Designing a minibinder for a pyridoxamine 5'-phosphate oxidase family protein

Target, from Yinghuangia sp. ASG 101 (possibly one domain): MACDGSPVRLPRLMEASDTEAWRLLDRTEYGHAVVTLHGFPAVRPAGHLLDHDSLVVRTALPPDLLTTAGDRPSPLAYHVHEIDPTSGNGWEVTVLGLAEPIADPRAEARYRVSLPGWTHGHYDTVLRLHPHTVTGFRLGHPLSLVPDACPVGVR

Starting binder, 73 residues: MKVSEKSLREIAERLREKFKDNPILSERLNKLMQLLEKYRDDRDFVNTILALIFVVFGIDEKEMRELFEIAKQ

Here is the predicted structure of the unmutated complex.
């Protein structure tokens, strides 16, 4: 129970705007790529950078599995979060879209220099994620900045 | 390539029941369920969103297999 009857001691989920979600992606370097391979989830650590209104992602996925039946680009969900385990405050962003390998070898090589890489099996793929939906959330106590939480007057 | 409305409803019911006692997880799940409805007509997107749910919410392998079997219908 809050000490003065104020409603919130519980953490809240607050939606982030698209602008805030892209800003959070722009200031971070690491995330996880999520796809379905052979009817099962596959999750890979990944590095990313923003290039105008898309993400360039480096991760250990086979490039030929990024093409669905009919040779169209494959859906991919890209997930980034930072949550402070002490406070429970933080944020998460998900980008859902279509992924394809970068075809221009000079652009691909340039992006590789700028992105962290991981060895996982036989693949080290640089792909472009064309976003269809961006969602973001902030996690935290909205009243954590309220100075009158009154710990002295209430146990 | 579509996932049937019956299959999506069954998946949604199972997931909502699983997390009904956790309001934060239920709210996060509801947003992802909205994405499933948005992309219901594209099986590849539906499968990708299901994979995201399974990873983010820590769904175990047995339940993942059951839900993917429902989605194949």

The site lies mostly on the target's strands, with hydrophobic residues such as F40, P41, P75, L96 and F137 alongside polar E15, T36, E92, T133 and loop residue R72. The binder meets it mainly with helices 2, 3 and 4. All structures and outcomes here are computed, not measured.

Each mutant is compared with the parent sequence, the best design up to that point. Residues belong to the binder unless marked as the target's.

1. Does I24Y/D44W improve complementarity with the target? Result: No, predicted binding worsens greatly. On helix 2, Y24 only grazes target L13, as isoleucine does. On helix 3, W44 keeps target P75 and reaches target T68 and A69, but gives up aspartate's salt bridge to target R72. M64 also loses target P41, so the added bulk may shift the binder.

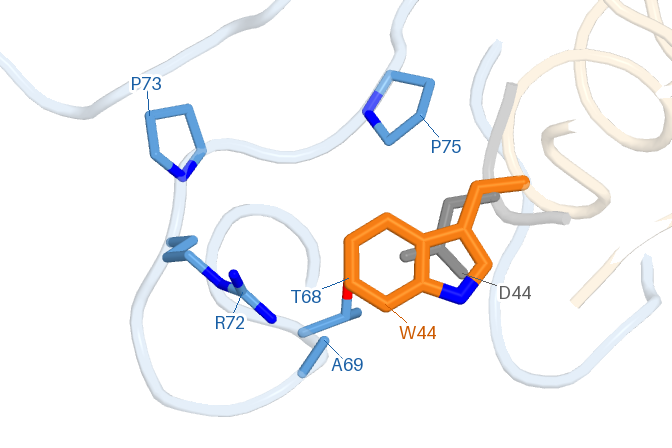
D44W beside target T68, A69, R72 and P75, with the old side chain gray, the new one orange and target residues blue. In every panel, a dashed line is a polar contact in that particular model; only those that persist from model to model count as bonds in the text.

2. Say what L35K/F45L does to the interaction. Result: It is predicted to loosen it severely, leaving no reliable pose. In the parent, L35 on helix 2 rests against target T133, while F45 on helix 3 spans target P75, L96, G97, L98 and H132. Leucine may underfill that largely nonpolar patch, and lysine brings charge to a packing position.

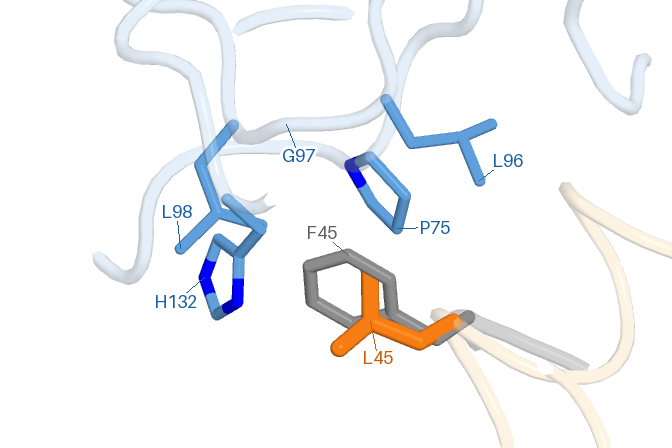
F45L with target P75, L96, G97, L98 and H132.

3. Suppose A51M/F68W were introduced. What would happen to binding? Result: It would probably weaken sharply, and the model cannot place the mutant with confidence. Parent A51 on helix 3 and F68 on helix 4 both lie against target P41, with F68 also meeting target G39. Enlarging both may overcrowd this spot.

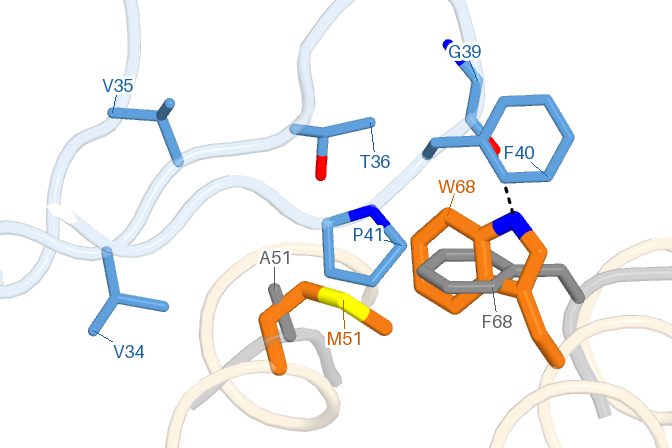
A51M/F68W around target T36, G39, F40 and P41.

4. K31R/D44N: keep or toss? Result: Toss; predicted binding worsens. On helix 2, R31 preserves lysine's salt bridge to target E15 and its packing on target F137. Neutral N44 still touches target P75, but both it and loop residue D42 lose their pairing with target R72. Leaving that arginine without either partner may explain the decline.

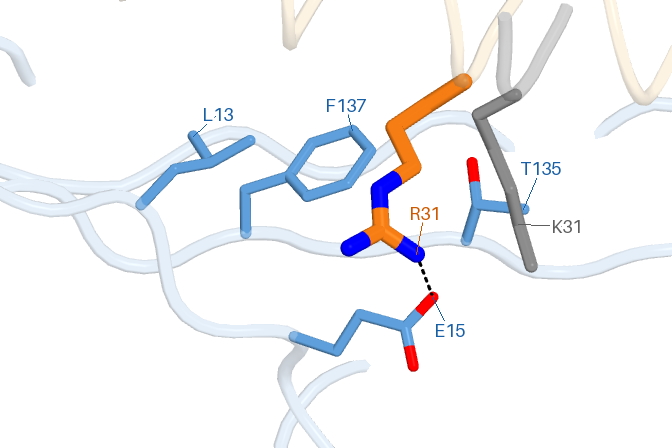
K31R near target E15, T135 and F137.

5. Choose one label for Y39L/D44L: beneficial, detrimental or neutral. Result: Strongly detrimental in the prediction, with no dependable pose. Parent Y39 on helix 2 packs against target L96 and hydrogen-bonds to target T133. Leucine cannot supply that side-chain bond, nor can it replace D44's salt bridge, so either replacement could contribute.

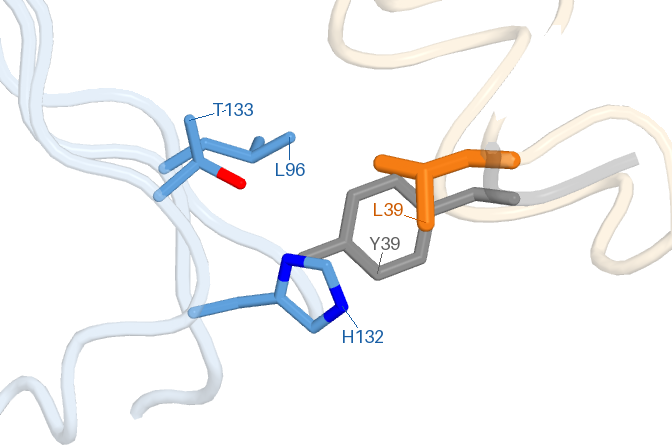
Y39L with target L96, H132 and T133.

6. Good or bad for binding: R28I/F45Q? Result: Very bad, by prediction, and the pose becomes uncertain. Parent R28 on helix 2 lies along target L13 and forms a salt bridge with target E92. Isoleucine removes that charge, while glutamine offers a polar amide where F45's ring covers target L96 and L98. Both plausibly hurt.

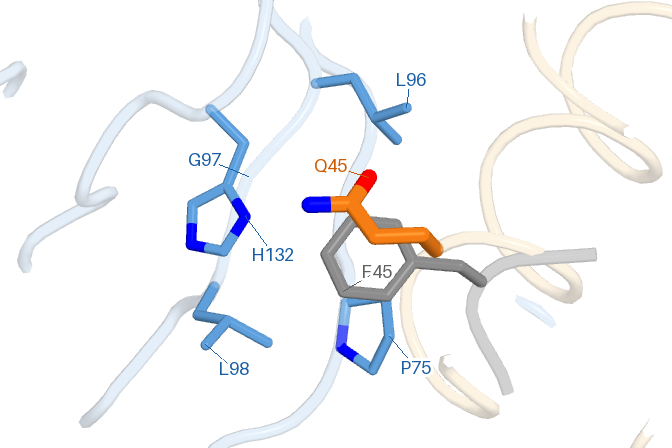
F45Q laid onto the parent's pose, near target P75, L96 and L98.

7. Does I49V/V55L give a better fit to the target? Result: No, computed binding falls steeply and no clear pose emerges. On the parent's helix 3, I49 meets target L96 and V55 meets target V43. Both replacements stay hydrophobic, which suggests that size and branching matter at one or both positions.

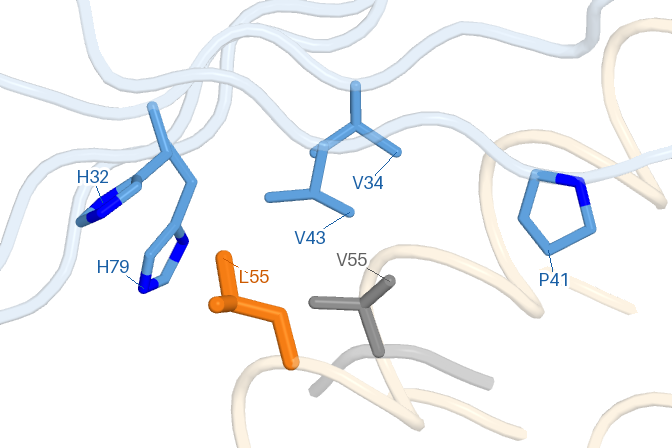
V55L among target V34, P41, V43 and H79.

8. Say what A51G/L52P does to the interaction. Result: It is expected to loosen it greatly, with no trustworthy pose. Glycine removes the methyl group facing target P41, and proline replaces the leucine lying on target A77 and T94. Both residues disfavor helices, so helix 3 itself may be disrupted.

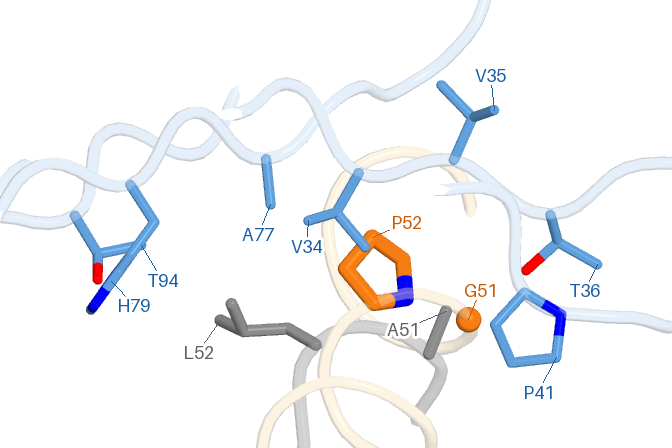
A51G/L52P laid onto the parent's pose, near target P41, A77 and T94.

9. Suppose D44A/A51S were introduced. How would binding respond? Result: It would likely improve, and this mutant becomes the parent sequence. S51 keeps the contact with target P41 and adds a hydrogen bond to target T36, which a small hydroxyl can do without much crowding. A44 stays against target P75, and T48 gains target A77. The salt bridge from position 44 to target R72 is evidently dispensable here, though neither replacement can be credited alone.

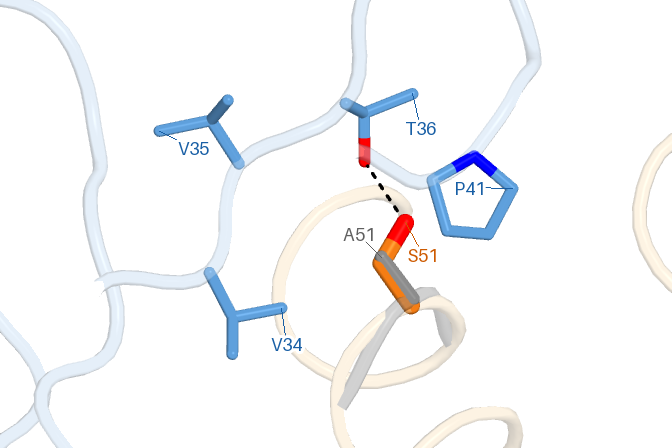
A51S beside target V34, V35, T36 and P41.

10. I24E/S51A: keep or toss? Result: Toss; predicted binding worsens greatly. In this parent, I24 packs against target P11, L13 and L139. Glutamate keeps L13 and meets target R12, but leaves the other nonpolar partners. A51 loses the hydrogen bond to target T36, and K38 loses its bond to target T133. F54's new contact with target F40 apparently cannot compensate.

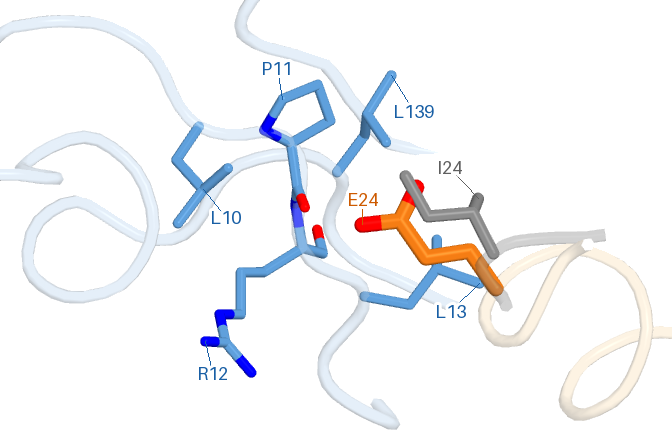
I24E near target P11, R12, L13 and L139.

11. Is R28E/T48R beneficial, detrimental or neutral? Result: Highly detrimental in the model, which finds no convincing pose. E28 would put a negative charge where arginine pairs with target E92. On helix 3, T48 nestles against target P75, L76 and A77, probably leaving little room for a long, charged arginine.

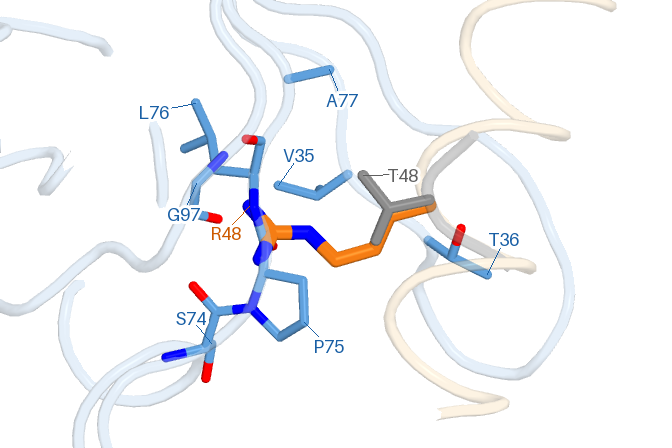
T48R laid onto the parent's pose, near target P75, L76 and A77.

12. Good or bad for binding: Y39N/F54L? Result: Predicted to be very bad. N39 only brushes target L96 and H132, without tyrosine's bond to target T133. On helix 3, L54 loses phenylalanine's hold on target P41. Although L35 gains target L96, R28, K31 and K38 all lose contacts, suggesting that helix 2 sits less well.

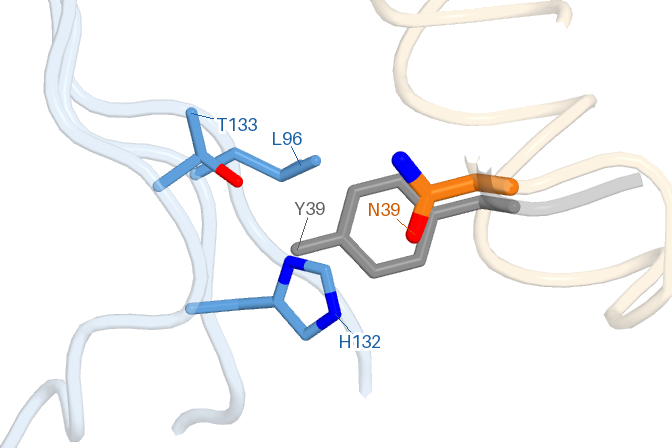
Y39N with target L96, H132 and T133.

13. Does I24Y/Y39T improve complementarity? Result: No, modelled binding is much weaker. Y24 keeps target L13 and L139 but loses target P11. T39 scarcely reaches target L96, and neither it nor K38 bonds to target T133. Threonine has a hydroxyl, but presumably lacks the reach that tyrosine's ring provides.

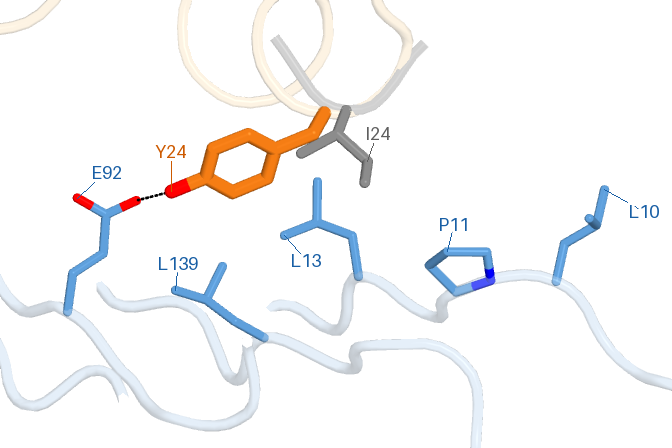
I24Y near target P11, L13 and L139.

14. Say what K2S/E27A does to the interaction. Result: It is predicted to tighten it, and this mutant becomes the parent sequence. Loop position 2 has no consistent target contact with either side chain. On helix 2, E27 packs against target L13, whereas A27 only skims target L13 and F137. Removing a charge beside these nonpolar residues might help, but the contacts do not explain the gain.

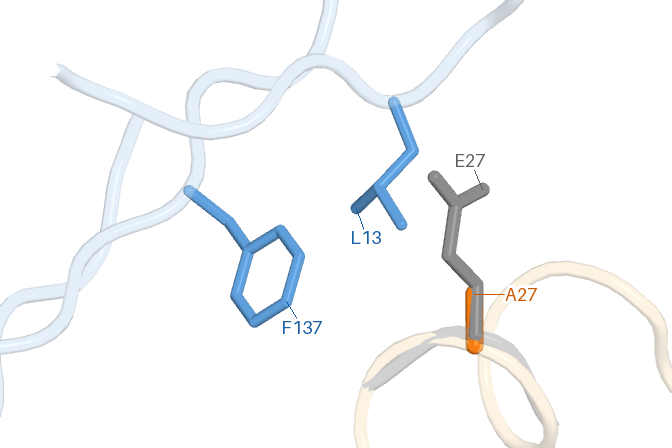
E27A beside target L13 and F137.

15. Suppose I24G/F57Y were introduced. What would happen to binding? Result: It would probably weaken a great deal. Glycine gives up most of I24's packing on target L13 and may destabilize helix 2. Position 57 on helix 3 makes no lasting target contact before or after, so any effect there is likely indirect. F68 also loses target T36.

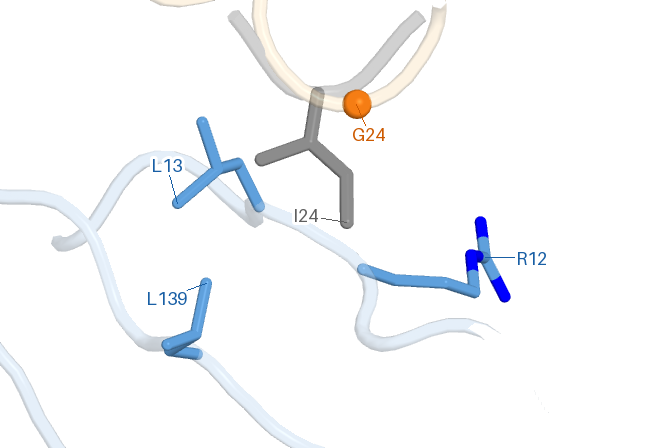
I24G near target R12, L13 and L139.

16. I24G/F45M: keep or toss? Result: Toss; predicted binding drops sharply. G24 again hardly reaches target L13. M45 retains target P75 and L96 but loses target G97, L98 and H132, suggesting that a flexible chain cannot cover what the flat ring does. D42's salt bridge to target R72 disappears, as do the contacts of V55 with target V34 and F68 with target T36.

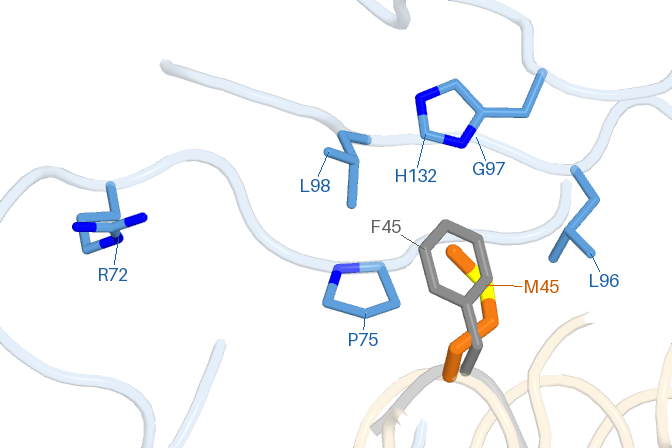
F45M with target R72, P75, L96, G97, L98 and H132.

The best design is mutant 14, which carries K2S/E27A/D44A/A51S. It has a confidently modelled interface and is predicted to bind far better than the starting binder.

Final sequence: MSVSEKSLREIAERLREKFKDNPILSARLNKLMQLLEKYRDDRAFVNTILSLIFVVFGIDEKEMRELFEIAKQ

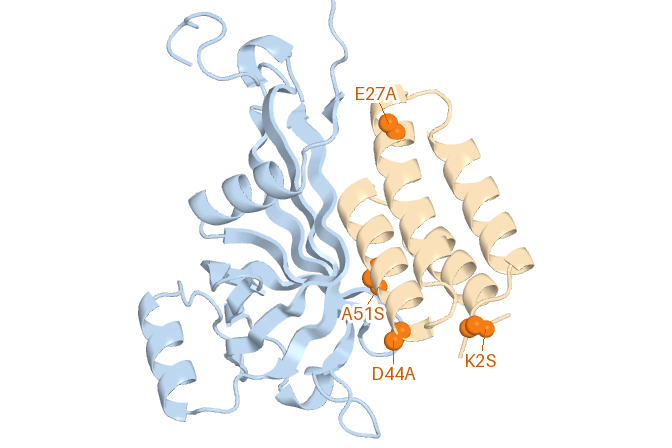
The final complex, with the target pale blue, the binder pale orange and side chains that differ from the start as orange spheres.

What does this target want from a binder? Because the replacements come in pairs, each position's preference is an inference. On helix 3, the predictions favor aromatic F45 across the target's P75, L96 and L98 patch, compact A44 and T48 beside target P75, and a small hydroxyl at 51 for target T36. Hydrophobic I49, L52 and V55 fit against the strands, while the rings of F54 and helix 4's F68 meet target P41.

On helix 2, they favor nonpolar I24 against target L13 with a small neighbor at 27, positive R28 and K31 opposite target E92 and E15, and L35 at target T133. Y39 supplies both packing on target L96 and a hydrogen bond to target T133. In the following loop, acidic D42 pairs with target R72.

The predictions argue against losing the rings at 39 and 45, adding bulk at 44, 48 or 51, reversing the charge at 28, and placing glycine or proline in the contacting helices.